Student: One aspartate on a target helix is ringed by antibody side chains. What is this site?

Tutor: It belongs to a dienelactone hydrolase domain-containing protein from Alphaproteobacteria. Every structure and binding effect here is inferred by computation, not observed.

Student: These are the sequences.

Target: MGFAAHLPASGEVMVVGYSSGAIFAEALLSIVPERFAGAVLLRPEPLSSNFRFPGMPAKPILIVAGKHDERRRHDDAAVLTQQLKKAGAVVSLHVVDAGHGWAGRNTDVTLARSCLATVATDQRALLA

Starting antibody Fv: VH: QVQLQESGAELMKPGASVKLSCKTSGYPITIVPLEWLKQRPGHGLEWVGEINPGDGETKYNEKFKGRATFTADTSSNMAYMQLSSLTTEDSAIYYCARPPLPLPGILLYWGQGTSVTVSS VL: DIVMTQSPSSLSVSAGEKVTLSCKSSQSLTDPEFGKKYLAWYQQKPGQAPKLLIYGASSRASGVPDRFTGSGSGTDFTLTISSVQAEDLAVYYCQNTLSTPLTFGAGTKLELK

Co-folded model of the target and the binder:
Amino acid sequence: MGFAAHLPASGEVMVVGYSSGAIFAEALLSIVPERFAGAVLLRPEPLSSNFRFPGMPAKPILIVAGKHDERRRHDDAAVLTQQLKKAGAVVSLHVVDAGHGWAGRNTDVTLARSCLATVATDQRALLA
Amino acid sequence: QVQLQESGAELMKPGASVKLSCKTSGYPITIVPLEWLKQRPGHGLEWVGEINPGDGETKYNEKFKGRATFTADTSSNMAYMQLSSLTTEDSAIYYCARPPLPLPGILLYWGQGTSVTVSS
Amino acid sequence: DIVMTQSPSSLSVSAGEKVTLSCKSSQSLTDPEFGKKYLAWYQQKPGQAPKLLIYGASSRASGVPDRFTGSGSGTDFTLTISSVQAEDLAVYYCQNTLSTPLTFGAGTKLELK
Repeated sequence: MGFAAHLPASGEVMVVGYSSGAIFAEALLSIVPERFAGAVLLRPEPLSSNFRFPGMPAKPILIVAGKHDERRRHDDAAVLTQQLKKAGAVVSLHVVDAGHGWAGRNTDVTLARSCLATVATDQRALLA
Repeated sequence: QVQLQESGAELMKPGASVKLSCKTSGYPITIVPLEWLKQRPGHGLEWVGEINPGDGETKYNEKFKGRATFTADTSSNMAYMQLSSLTTEDSAIYYCARPPLPLPGILLYWGQGTSVTVSS
Repeated sequence: DIVMTQSPSSLSVSAGEKVTLSCKSSQSLTDPEFGKKYLAWYQQKPGQAPKLLIYGASSRASGVPDRFTGSGSGTDFTLTISSVQAEDLAVYYCQNTLSTPLTFGAGTKLELK
């Protein structure tokens, strides 16, 4: 599944993961949180029910969950949100009207693209 | 491209409530928190609080807790701050500001400020 | 709450002079594990909103002239203007970016003689 990174001039990257790629992105955040400027996690689940992330103060995380996702527990996104907030992250959780696949009308793609575009715009205002 | 446009000056009486607005453009309001700040003439900057429009979570500076209320209308890219039980100490310029997405806590984009004057 | 203390409260200098502004925090703003620094500097010219100058203690925002240099770590930070220009007339604020409540120093007002 999808895993992407945007490499800013500062050497920090945004990580984007979908389904198993989102779980992999969470593992990367848990190992080297300082290497990532933030994350977009589409249809994620917690690494474990009581997982503790390392400190990541003020790190932006976007989570997109499917309201009818049969491959996820209804509380998976909320549990993950609290785990990340407990580590200091700034989490934006979106619950969309979709199952495990992407929502109709490209909602997930639009959210992910908007997040990445905003990062790029903001980085230009910071670095150039 | 990113712009924060605040509402116009307000003249208020003590005890009243005021609702200030911040219209965002150039980005989706739901993906970045929005901060509210107060600056009294001759004083520094004071953080009033923040709203995360994506999930509706708010944080308030304890000094304003119970008097300040943040809301957002994500369909119109509008954020609001309501401040109640006004006193002359609330006379100030109020800013909305937002951080760059990868570095929250830093205030990269600022509105032009809304002047609120409270006099009896 | 993290208290931010700036000094001096005001300065009056001639164009071309070097100035150094001090900012001290009541708690460390340096991440001990990864070394990130959670300190920003803002310039506010009369009648305008604040403008970000420095983030991460030492990184200049886009369009900020090279004469502005941020430095420091832990609880002690400085902003240096190597050769003051007329357009640098402003109040300068430092800010804790580590945690809420976001807190600012009282400002240093820079004036030209």

How do they meet?

Tutor: Numbering is sequential along each chain; H: and L: mark the antibody's heavy and light chains, and target residues have no prefix. That aspartate, Asp122, forms a salt bridge with H:Arg98, while CDR-H3 covers nearby nonpolar surface. CDR-H2 meets a strand around Ser92.

Student: What do H:Leu103→Ser and L:Ser62→Asn do? The leucine grazes Leu126, and the serine bonds backbone to backbone with Ala125.

Tutor: They are predicted to be harmless, without improving on the start. H:Ser103 has no lasting contact, while L:Asn62 adds hydrogen bonds to the Arg124 and Leu126 backbones. Exposed bonds may merely replace those with water.

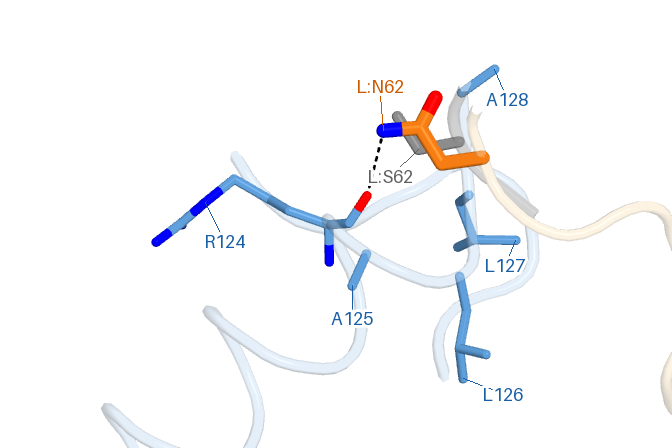
L:Ser62→Asn beside Arg124 through Ala128, with the old side chain gray, the new one orange and target residues blue. Only one of the repeated predictions is pictured each time, with dashes for its possible hydrogen bonds; the text counts only contacts that most of the models share.

Student: How about H:Pro28→Asp, H:Thr30→Ser and H:Pro102→Thr? H:Pro28 rests on Ser114, H:Thr30 has a backbone hydrogen bond to Ser92, and H:Pro102 skims Ala37 and Pro60.

Tutor: This mutant ranks better and becomes the best design so far. H:Asp28 and H:Ser30 touch little, but H:Thr102 packs against Val119, and H:Ile31 gains Ser114 and Cys115. Removing prolines may let the loops settle, though no substitution is isolated.

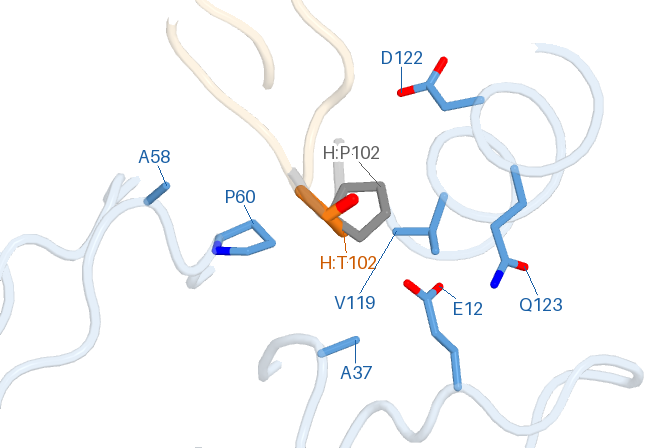
H:Pro102→Thr near Ala37, Pro60 and Val119.

Student: Take H:Ile31→Val, H:Asn52→Asp and L:Lys36→Arg. The isoleucine lies on Ser114 and Cys115, the asparagine brushes Val91 and Ser92, and the lysine has no stable partner.

Tutor: The ranking hardly moves, so they are dropped. H:Val31 meets Thr118, and H:Asp52 hydrogen-bonds to Ser92. L:Arg36 bonds to the Glu34 backbone but approaches the positive Lys59, so gains and costs may cancel.

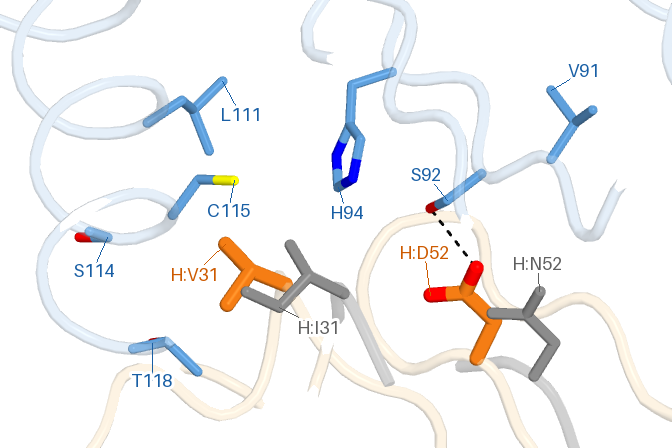
H:Ile31→Val and H:Asn52→Asp with Ser92, Ser114, Cys115 and Thr118.

Student: And H:Pro33→Thr with H:Pro104→Ile? Both prolines sit on Val90, the second also on Ala58.

Tutor: The pair is predicted to leave binding much the same and is not kept. H:Ile104 adds Pro60, while H:Thr33 nearly leaves Val90, perhaps an even trade in packing.

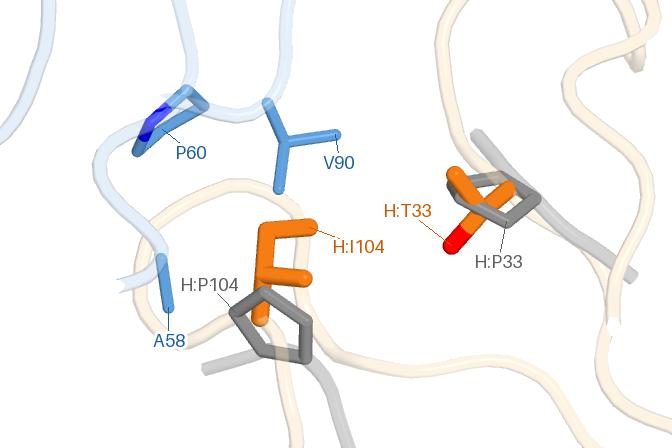
H:Pro104→Ile and H:Pro33→Thr around Ala58, Pro60 and Val90.

Student: What about H:Thr102→Leu, where threonine touches Val119, together with H:Leu103→Ser, where leucine grazes Leu126?

Tutor: It ranks level with the best design so far, which stands. H:Leu102 spreads over Met14, Ala37, Pro60 and Val119, and H:Ser103 is unengaged. H:Leu101 loses Pro60, so the larger side chain may partly displace its neighbor.

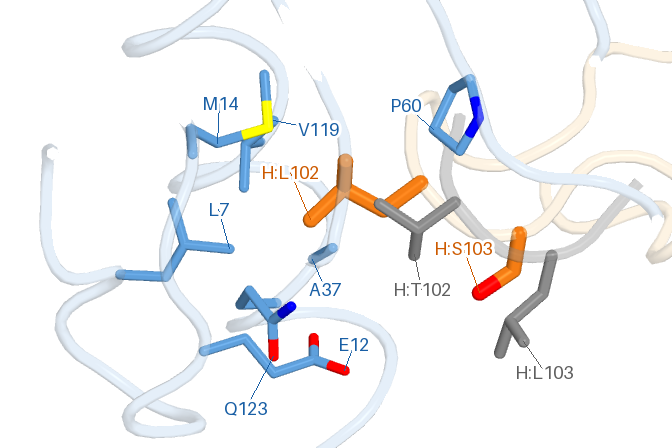
H:Thr102→Leu and H:Leu103→Ser near Met14, Ala37, Pro60 and Val119.

Student: Consider L:Glu33→Lys and L:Arg60→Lys. The glutamate has no regular contact, and the arginine only skims Leu126.

Tutor: They are predicted to boost binding, and both are kept. Neither lysine gains a partner, so contacts do not explain the result.

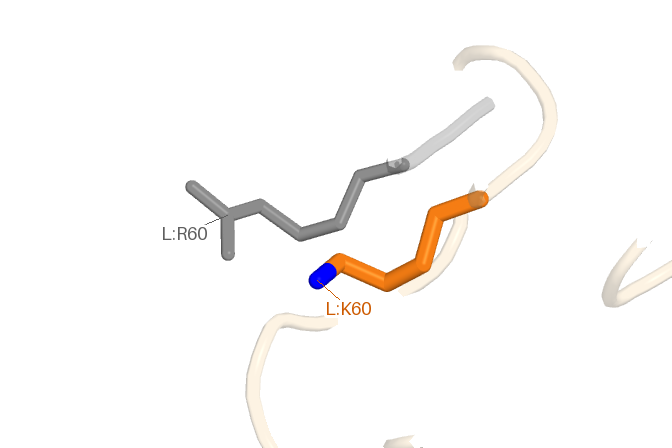
L:Arg60→Lys, with no target residue close enough to draw.

Student: What of L:Lys36→Arg alone? The lysine now brushes Pro57 and Ala58.

Tutor: That is predicted to be harmful, so lysine stays. Arginine again sits near Lys59, and H:Ile31 loses Thr118, although other packing appears. Repulsion may contribute, a cost possibly masked in the earlier combination.

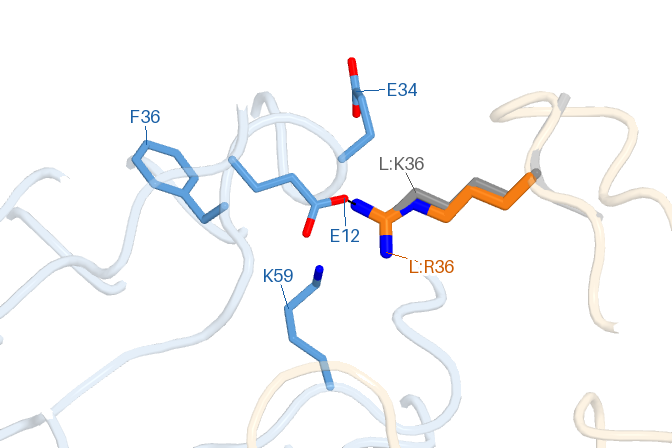
L:Lys36→Arg near Glu34 and Lys59, with the old binder overlaid on the new pose.

Student: How do H:Ile31→Val and H:Gly54→Ala fare? The isoleucine covers Ser114, Cys115 and Thr118, while the glycine hardly reaches Leu93 and His94.

Tutor: The mutant ranks better and is carried forward. H:Val31 packs on Leu62 and Thr118, H:Ala54 rests on Ser92 and His94, and H:Asn52 hydrogen-bonds to Ser92 and the Val91 backbone. Together, these small side chains seem to seat the loops snugly against the strand.

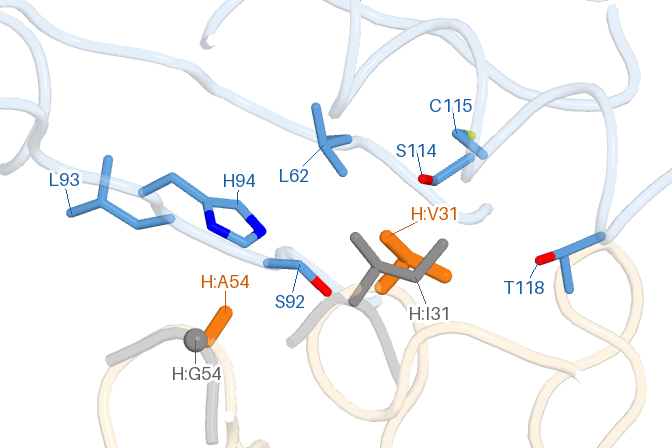
H:Ile31→Val and H:Gly54→Ala with Leu62, Ser92, His94 and Thr118.

Student: Suppose H:Asn52→Gly and H:Ala54→Thr replace the residues making those strand contacts?

Tutor: That is predicted to diminish binding greatly, and both are discarded. Glycine has no side chain to supply the hydrogen bonds, H:Thr54 shifts to Leu93, and H:Val31 loses Leu62 and Thr118. The lost anchor, the added bulk or both could be responsible.

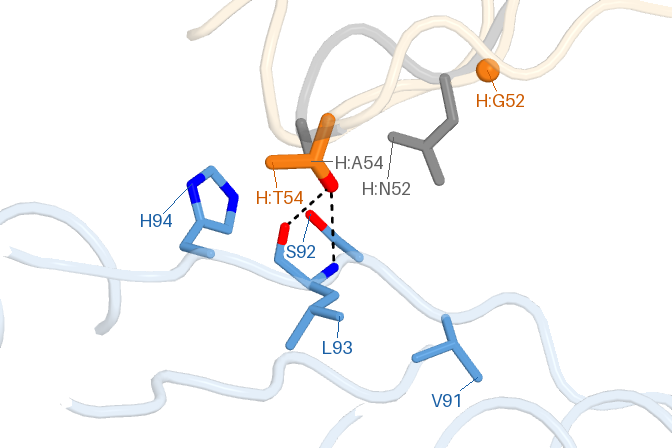
H:Ala54→Thr and H:Asn52→Gly along Val91 through His94.

Student: What happens with H:Ala54→Tyr, L:Phe34→Tyr and L:Ala61→Phe? H:Ala54 touches Ser92 and His94, L:Phe34 covers Pro33 and Glu34, and L:Ala61 skims the target's tail.

Tutor: This mutant ranks far worse and is set aside. H:Tyr54 keeps His94 but not Ser92, L:Tyr34 bonds to Glu34 but leaves Pro33, and L:Phe61 meets Leu126. CDR-H1 loses Leu62 and Val90, suggesting that bulk disturbs the fit, though no single substitution can be blamed.

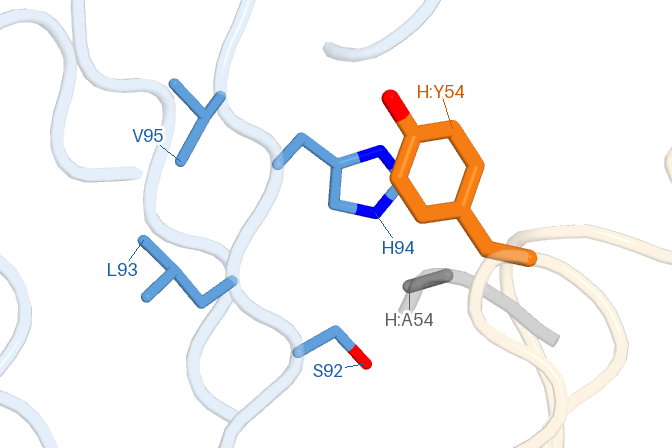
H:Ala54→Tyr beside Ser92 through Val95.

Student: And H:Asn52→Asp by itself, where asparagine bonds to Ser92 and the Val91 backbone?

Tutor: It is predicted to be very harmful and is rejected. Aspartate keeps Ser92 but loses the Val91 bond, plausibly because it lacks the amide donor. It also brings negative charge near H:Asp55. In the earlier combination, asparagine was scarcely engaged, so there may have been less to lose.

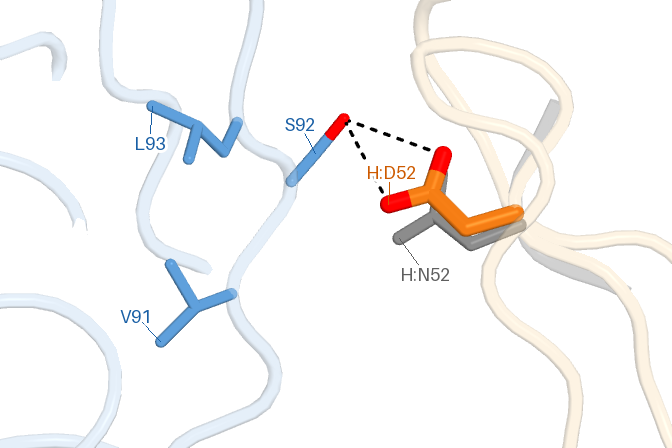
H:Asn52→Asp beside Val91, Ser92 and Leu93.

Student: What about H:Asp28→Asn and L:Tyr55→Ser? The aspartate grazes Leu111 and Ser114; the framework tyrosine packs on Leu126 and bonds to its backbone.

Tutor: The pair ranks worse, leaving the best design so far unchanged. H:Asn28 rests on Ser114, but L:Ser55 hardly reaches Leu126. Losing the ring and its far-reaching hydroxyl is the likelier cause.

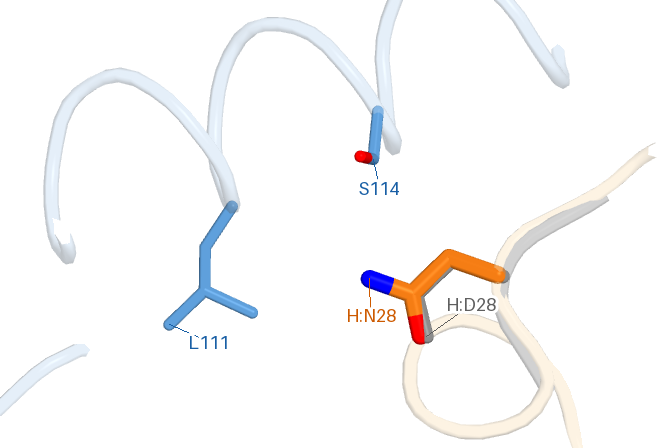
H:Asp28→Asn near Leu111 and Ser114.

Student: How does H:Asn52→Asp do with H:Asp55→Asn? The asparagine still holds Val91 and Ser92, and the aspartate brushes Leu93.

Tutor: Together they are predicted to be helpful, and both are adopted. H:Asp52 keeps Ser92, while H:Asn55 hydrogen-bonds to the Leu93 backbone. Since H:Asp52 alone fares so poorly, H:Asn55 evidently rescues it, probably by restoring a donor to the strand and removing a neighboring negative charge.

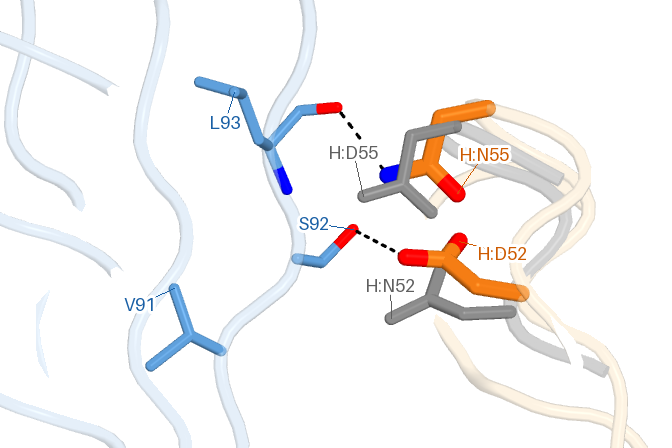
H:Asn52→Asp and H:Asp55→Asn along Val91, Ser92 and Leu93.

Student: And H:Leu34→Ile, where leucine makes no lasting target contact?

Tutor: It ranks better and is kept. Isoleucine has no lasting contact either, and H:Tyr109 loses its bond to Asp122. The contacts offer no explanation; internal packing might.

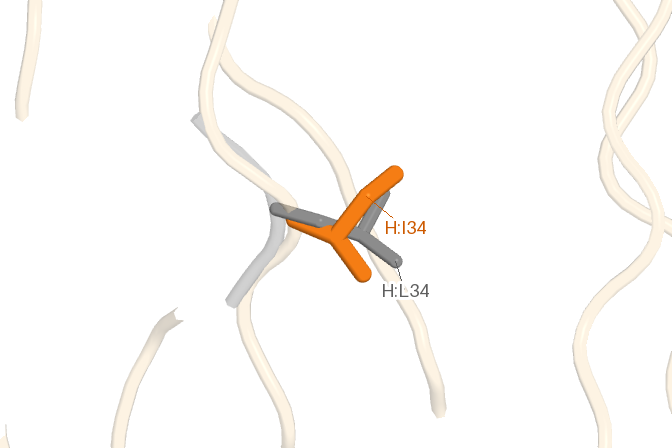
H:Leu34→Ile, with no target residue near enough to show.

Student: Which design comes out best overall?

Tutor: That one, which ranks far better than the start and has a confidently predicted interface.

Its sequence: VH: QVQLQESGAELMKPGASVKLSCKTSGYDISVVPIEWLKQRPGHGLEWVGEIDPANGETKYNEKFKGRATFTADTSSNMAYMQLSSLTTEDSAIYYCARPPLTLPGILLYWGQGTSVTVSS VL: DIVMTQSPSSLSVSAGEKVTLSCKSSQSLTDPKFGKKYLAWYQQKPGQAPKLLIYGASSKASGVPDRFTGSGSGTDFTLTISSVQAEDLAVYYCQNTLSTPLTFGAGTKLELK

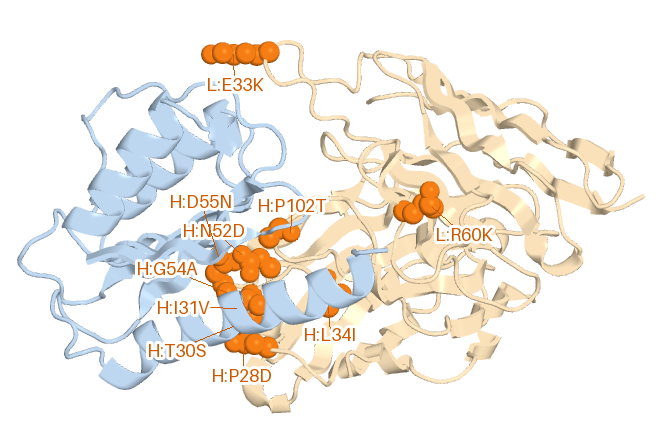
The final complex, with the target pale blue, the binder pale orange and side chains differing from the start as orange spheres.

Student: So what does this target want?

Tutor: The predictions favor keeping H:Arg98 against Asp122 and H:Glu57 against Lys85, with nonpolar H:Pro100, H:Leu101 and H:Leu108 covering the helix from Cys115 to Leu126. H:Thr102 and H:Pro104 extend the packing, with no net gain from the larger replacements tried. L:Tyr55 suits Leu126, and compact H:Val31 and H:Ala54 fit beside Thr118 and His94. The strand favors a polar partner for Ser92 and an amide for its backbone, best supplied by H:Asp52 with H:Asn55.

The predictions caution against aspartate at both heavy positions 52 and 55, and against L:Arg36 near Lys59. Less certainly, because they come only in combinations, they also disfavor H:Gly52, bulk at heavy position 54 and shrinking L:Tyr55.